# A nanobody against a bacterial PadR family regulator

The target was a bacterial transcriptional regulator of the PadR family, and the binder was a nanobody (VHH) of 118 residues. All structures and outcomes here were computed, so any change in binding is a prediction rather than a measurement.

Target sequence: MTIERESEKARRNKRETQLFKGLSELALMHLLRNGPEYGLQILDRLRTEAGLDIAEGTLYPLLYRLEKTGLVAADWRIQKDISHPRKYYTLTPAGAAELKIQAEQWLSISDRLRTFLTGGGR

Starting nanobody: QVQLVESGGGLVQPGGSLRLSCVDSRSIIDKGIVNWYRQAPGKERELVAALPEQPQPVYADSVKGRFTISRDNAKNTVYLQMRDLKPEDTAVYYCNLEDEHEDDFSPWGQGTQVTVSS

Modelled complex:
């Protein structure tokens, strides 16, 4: 039934959003570790490299929060042959430290959960 | 609809100065990005300066240190102060207003001619 399919898709999207909220922040900081990126480039790389297909309406509030908390810095640039100024984002030293902590925590939690889910409750 | 009008151009000798004005006659230039472009004869229009909503101005390398963009909210005007002008700066200068979120630009105005010649 089309209505039931749309309702199921909406529920699945909500669960995925809640489950992956921390993953989007972690993946974003990881993408920024090696130099400046602009918004559309970030979206493309999250999708192709991390498998995270998020909307601009999700990305830009996240970037704003990371900037306000000092984990990401932003600057506008004018580049030859580009007709618009572009806002580039970089990971700050505080952001790099936070990325290391969050990545270690995630990998630890992921390993424990994988063992639990595959180990069958011994 | 936003209508931006450029003015302040003229003929100046190398090393001289001019201040261009970008005026919004119908709304306040306090939202979005105000851009300055120039187009020399036979060349494509190029972006030279921008003033984003968070007021950290940004400049093309060719004009950095010589041009200064600023805003006067009381007059709804954005200025481009040009110093140490060179023959290479000769062009028609245009401003526009860009919405950061929607890729939407104000229509091009007539522009203002800047000519740097001895």
């Amino acid at each position: 039934m089309t209505i039931e399919r749309e309702s199921e898709k909406a529920r699945r999207n909500k669960r995925e959003t809640q489950l992956f909220k921390g993953l989007s922040e972690l993946a974003l900081m990881h993408l920024l570790r090696n130099g400046p990126e602009y918004g559309l480039q970030i979206l493309d790389r999250l999708r192709t490299e991390a498998g995270l297909d998020i909307a601009e309406g999700t990305l830009y509030p996240l970037l704003y929060r990371l900037e306000k908390t000092g984990l990401v810095a932003a600057d506008w640039r004018i580049q030859k042959d580009i007709s618009h100024p572009r806002k580039y984002y970089t990971l700050t030293p505080a952001g790099a430290a936070e990325l290391k902590i969050q990545a270690e925590q995630w990998l630890s939690i992921s390993d424990r959960l994988r063992t639990f889910l595959t180990g069958g409750g011994r | 609809q936003v209508q931006l009008v450029e003015s302040g151009g003229g003929l100046v000798q190398p090393g001289g100065s001019l201040r261009l004005s970008c005026v919004d006659s119908r709304s306040i230039i306090d939202k979005g990005i105000v851009n300055w472009y120039r187009q020399a004869p036979g060349k494509e229009r190029e972006l030279v300066a921008a003033l984003p909503e968070q007021p950290q101005p940004v400049y093309a390398d060719s004009v950095k240190g010589r041009f200064t963009i600023s805003r006067d909210n009381a007059k709804n005007t954005v200025y481009l102060q040009m110093r140490d002008l060179k023959p290479e700066d000769t062009a028609v200068y245009y401003c526009n207003l860009e919405d950061e979120h929607e890729d939407d630009f104000s229509p091009w105005g007539q522009g203002t001619q800047v000519t740097v010649s001895s």

Residues are numbered sequentially along each chain, not by an antibody scheme.

The starting design sat against a strand and loop of the target, running from W76 to P85. The nanobody's I33 and N35 (CDR1), L47 (framework) and A50 (CDR2) gathered around target P85, while its I33, P52, V58 and E100 lay against target W76. Framework Y37 hydrogen-bonded to the backbone of target S83, and E98 and F105 of CDR3 met target H84.

Each design was made from the best so far, called the template, and compared with it.

## 1. E102G

Nanobody E102, in CDR3, had no lasting contact with the target. The design that replaced it with glycine ranked far lower and could not be placed confidently on the target. Glycine removes a charge and loosens the backbone, but the contacts did not explain the loss.

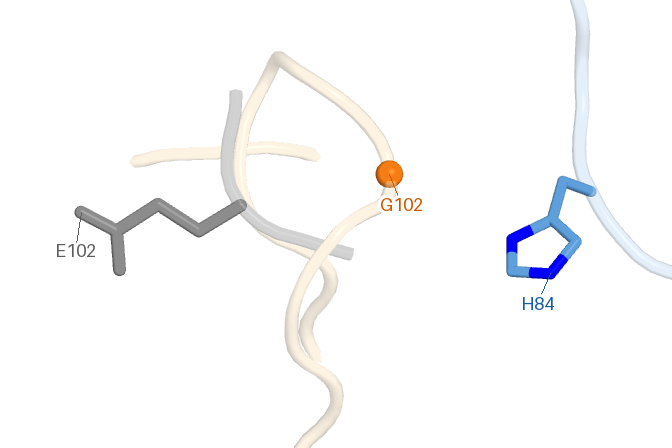
The E102G swap, laid onto the template's pose near target H84, with the old side chain gray, the new one orange and target residues blue. In every panel, a dashed line is a polar contact in that particular model; the text goes by what most predictions agree on, which may be fewer bonds.

## 2. N35F

In CDR1, N35 rested against target P85. Phenylalanine here was predicted to weaken binding greatly, and no reliable pose emerged. Its ring was probably too large for a spot already shared with neighboring nanobody side chains.

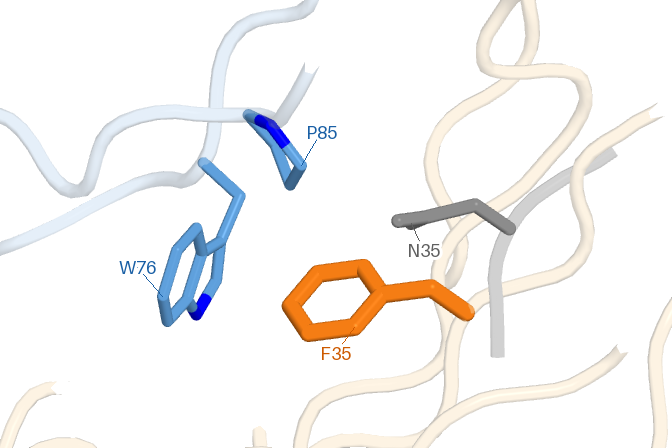
The N35F swap with target W76 and P85.

## 3. A50P

A50, in CDR2, also lay against target P85. With proline in its place, the design ranked far lower and its position was uncertain. Proline lacks a backbone NH and restricts the chain, so it may have distorted this part of the binding surface.

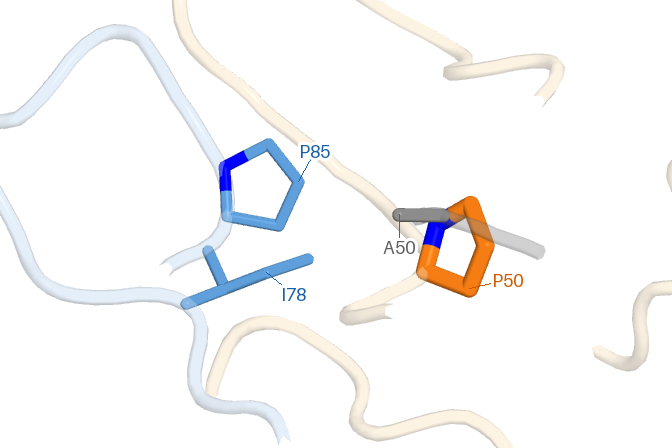
The A50P swap, laid onto the template's pose, with target I78 and P85.

## 4. A50E

This swap exchanged the same alanine, next to target P85, for glutamate. Predicted binding was much weaker, with no dependable pose. A long, charged side chain presumably fitted poorly where a methyl group had met a nonpolar ring.

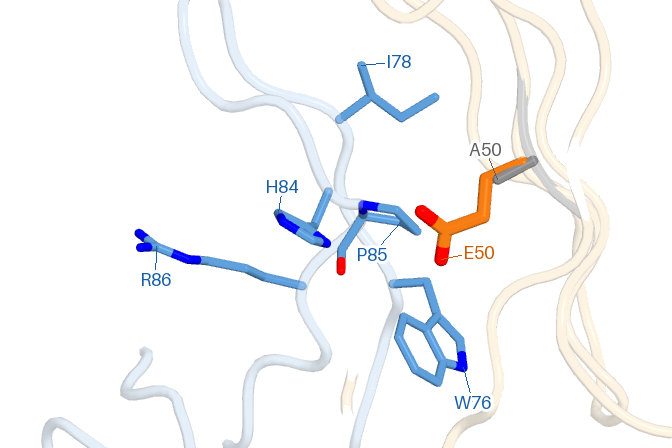
The A50E swap, laid onto the template's pose, with target W76, I78, H84, P85 and R86.

## 5. N35L, A50W, E98N and F105E

Nanobody N35 and A50 touched target P85. E98 and F105 both lay against target H84, and E98 also hydrogen-bonded to it. Changing all four gave a design that ranked lower and had no trustworthy placement. Tryptophan may have crowded P85, but no single swap could be blamed.

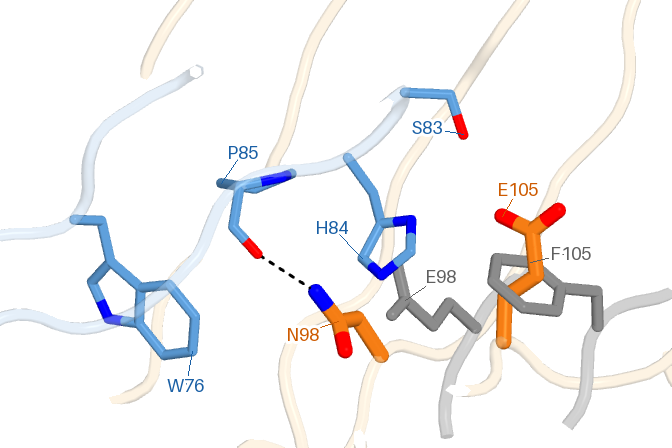
The E98N and F105E swaps with target W76, S83, H84 and P85.

## 6. Q54Y

Q54, in CDR2, only grazed target E67. Tyrosine at this position was predicted to weaken binding and left the pose unresolved. So slight an original contact offered little explanation.

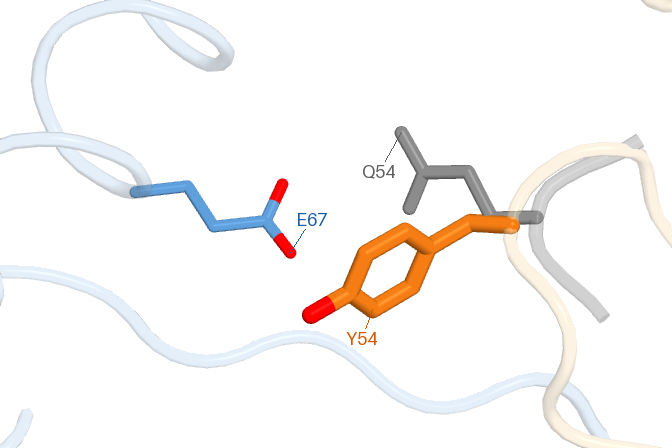
The Q54Y swap with target E67.

## 7. N35S

Here nanobody N35, beside target P85, was shortened to serine. The design ranked lower, again without a reliable pose. Since both a larger and a smaller residue had lost ground, asparagine's particular size and polarity seemed to suit the site.

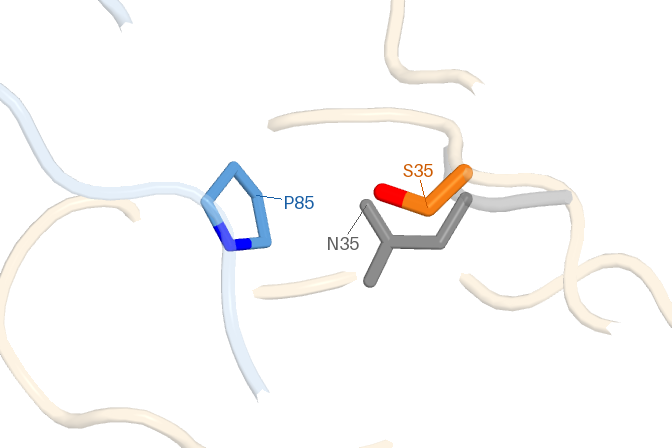
The N35S swap with target P85.

## 8. N35Q, Y59H, E100Y and F105H

In the template, N35 met target P85, Y59 brushed I78, E100 lay on W76 and F105 on H84. Together these swaps ranked far lower, and the nanobody could not be positioned with confidence. The loss of N35 may have contributed, although the effects were inseparable.

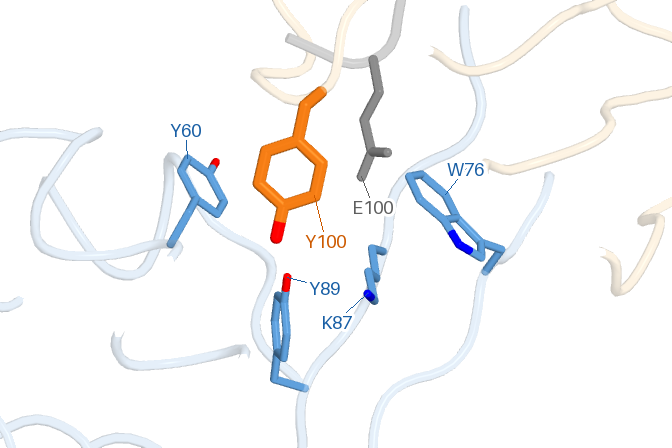
The E100Y swap with target Y60, W76, K87 and Y89.

## 9. V58L

V58, in CDR2, lay along target W76, R77 and I78. Leucine was predicted to weaken binding, and no convincing pose was found. Both residues are hydrophobic, so shape was the likelier cause: leucine reaches farther and branches later than valine.

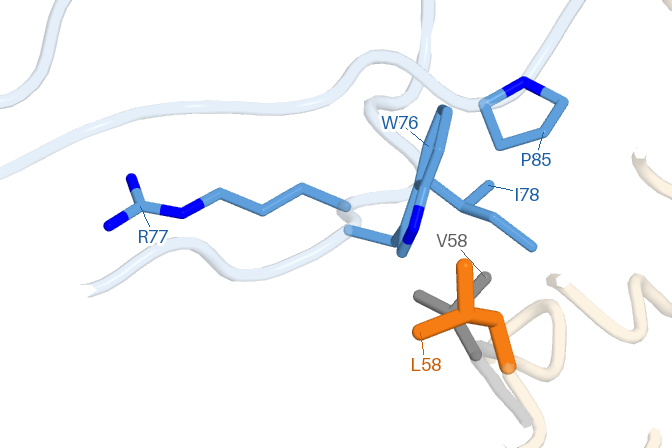
The V58L swap with target W76, R77, I78 and P85.

## 10. F105I

F105, in CDR3, leaned against target H84. Isoleucine left the ranking essentially unchanged, and the template was kept. The new side chain scarcely reached H84, suggesting that the aromatic contact had contributed little.

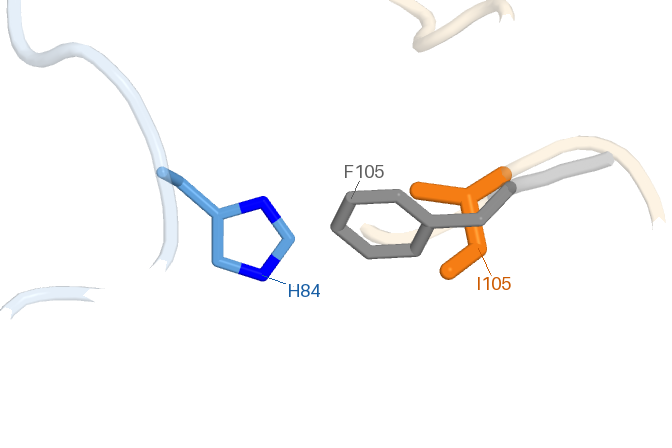
The F105I swap with target H84.

## 11. N35S, P52I, Y59L and E100L

Nanobody N35 contacted target P85, P52 and E100 contacted W76, and Y59 skimmed I78. This combination was predicted to weaken binding sharply and yielded no dependable pose. N35S had cost less alone, so the other swaps probably added to the damage, perhaps by disturbing the fit around W76.

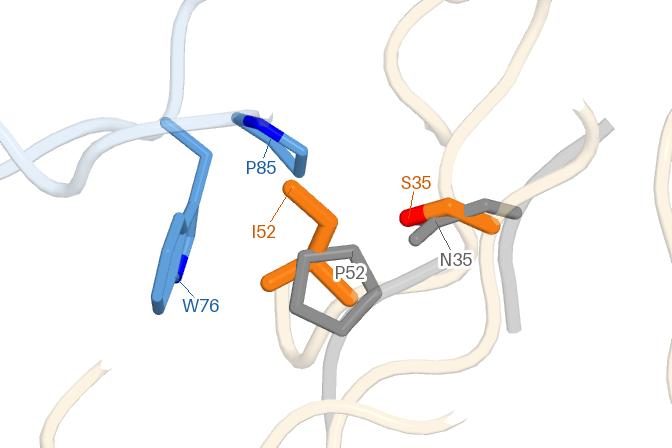
The P52I and N35S swaps with target W76 and P85.

## 12. V58F

This design put phenylalanine in place of the valine that lay along target W76, R77 and I78. It ranked far lower, with an uncertain placement. The loss exceeded that with leucine, as would be expected if room against the target strand was limited.

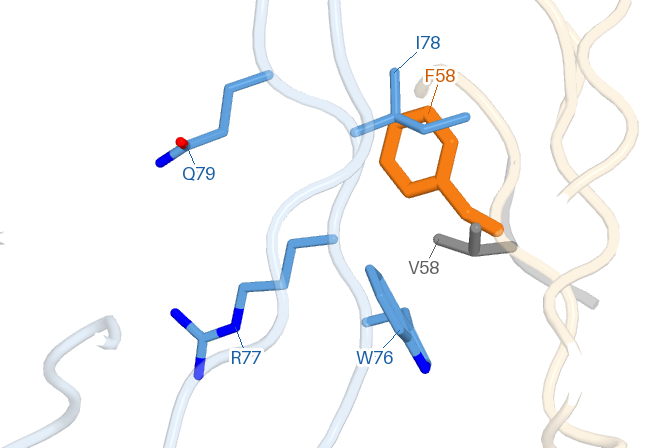
The V58F swap, laid onto the template's pose, with target W76, R77, I78 and Q79.

## 13. V58I, E98M, D104P and F105V

V58 bordered target W76 to I78, E98 and F105 met target H84, and D104 had no persistent partner. The combined design ranked lower and lacked a reliable pose. It enlarged position 58, removed the group that had hydrogen-bonded to H84 and constrained CDR3, any of which might have mattered.

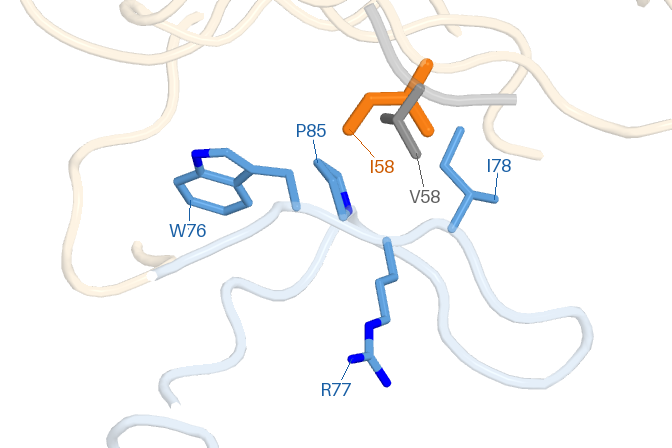
The V58I swap with target W76, R77, I78 and P85.

## 14. P55D

P55, in CDR2, made no lasting contact with the target. Aspartate here was predicted to strengthen binding, and this design became the template.

D55 formed a salt bridge with target K87 and both hydrogen-bonded to and rested against target W76. A short acidic side chain suits a spot where a lysine's positive charge lies near a tryptophan's hydrogen-bond donor. These gains apparently outweighed any repulsion from nearby target E67.

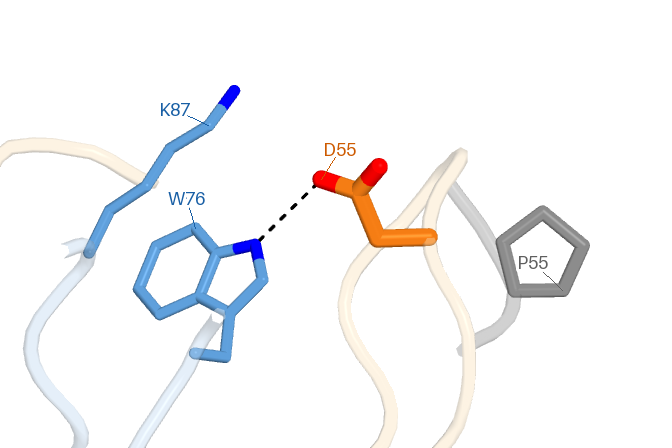
The P55D swap with target W76 and K87.

## 15. Q54R

In the new template, nanobody Q54 had no steady partner on the target. Arginine made no appreciable difference to the ranking and was not carried forward. It only brushed target Y64 and formed no salt bridge, which probably left its charge with little to contribute.

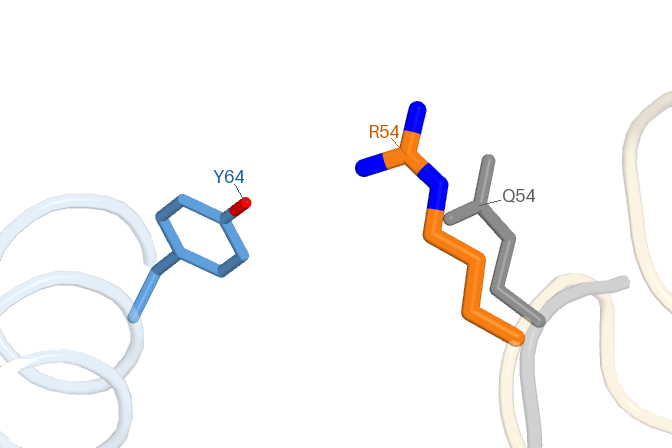
The Q54R swap with target Y64.

## 16. E98R, H101P, E102G and D103R

All four swaps lay in CDR3. In the template, E98 hydrogen-bonded to target H84, and both it and E102 lay against that residue. H101 rested on target Y60, while D103 had no regular contact. The design ranked far higher and became the template.

R103 formed a salt bridge with target E56. P101 nestled against target L40 and Y60, and its backbone hydrogen-bonded to H84. R98 still lay on H84 but without a hydrogen bond, and G102 hardly touched it.

Unchanged residues shifted too. Nanobody E100 traded its salt bridge with target K87 for packing against K87 and Y60 and a hydrogen bond to Y89. Nanobody I33 lost contact with P85, and F105 with H84.

The loop had probably settled into a better fit against the target's helices, with proline shaping it and arginine complementing E56. No swap could be credited alone. E102G had ranked far lower by itself in the starting design, so its effect either depended on context or was outweighed here.

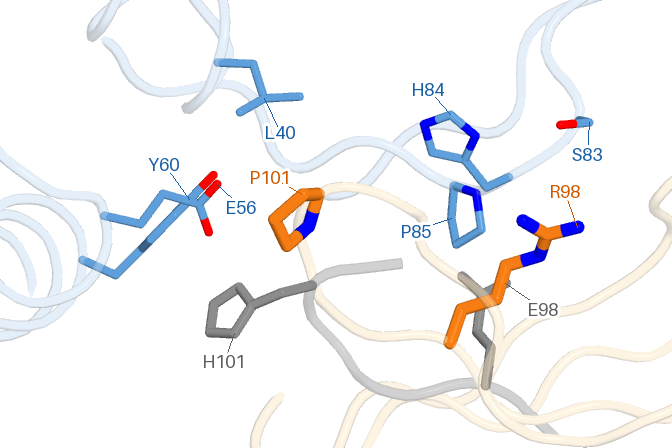
The H101P and E98R swaps with target L40, E56, Y60, S83, H84 and P85.

## The resulting nanobody

The best design carried P55D, E98R, H101P, E102G and D103R. It ranked far higher than the start, and its predicted interface was moderately confident.

Final nanobody: QVQLVESGGGLVQPGGSLRLSCVDSRSIIDKGIVNWYRQAPGKERELVAALPEQDQPVYADSVKGRFTISRDNAKNTVYLQMRDLKPEDTAVYYCNLRDEPGRDFSPWGQGTQVTVSS

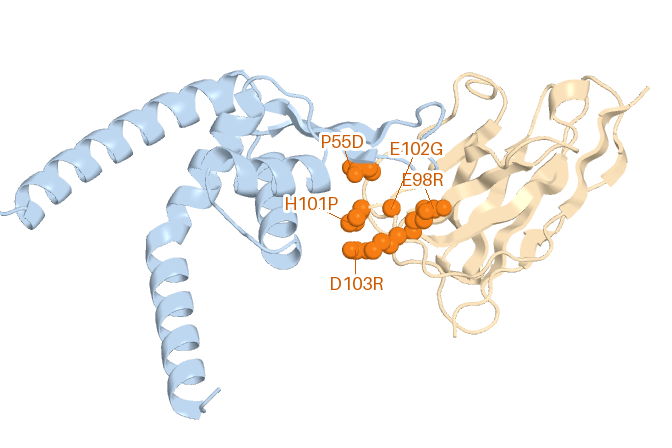
The final complex, with the target pale blue, the nanobody pale orange and the side chains that differ from the start as orange spheres.

## What this target wanted from a binder

The predictions favored keeping a compact core: nanobody N35 and A50 against target P85, and V58 along target W76 to I78. Every design that altered these positions ranked lower, so bulk was best avoided there, as were proline or glutamate at 50 and serine at 35. Nanobody I33 and P52 on W76, L47 against I78, H84 and P85, and Y37 bonded to the S83 backbone completed this surface, though none was tested alone.

Around that core, the predictions favored complementary charges and a well-fitted CDR3. A short acid at nanobody position 55 served target K87 and W76. The CDR3 swaps, supported only as a set, placed proline at 101 against target L40 and Y60 and arginine at 103 opposite E56, with R98 and G102 alongside and the retained E100 reaching Y89. Position 105 tolerated isoleucine, while position 54 gained nothing from arginine and disfavored tyrosine.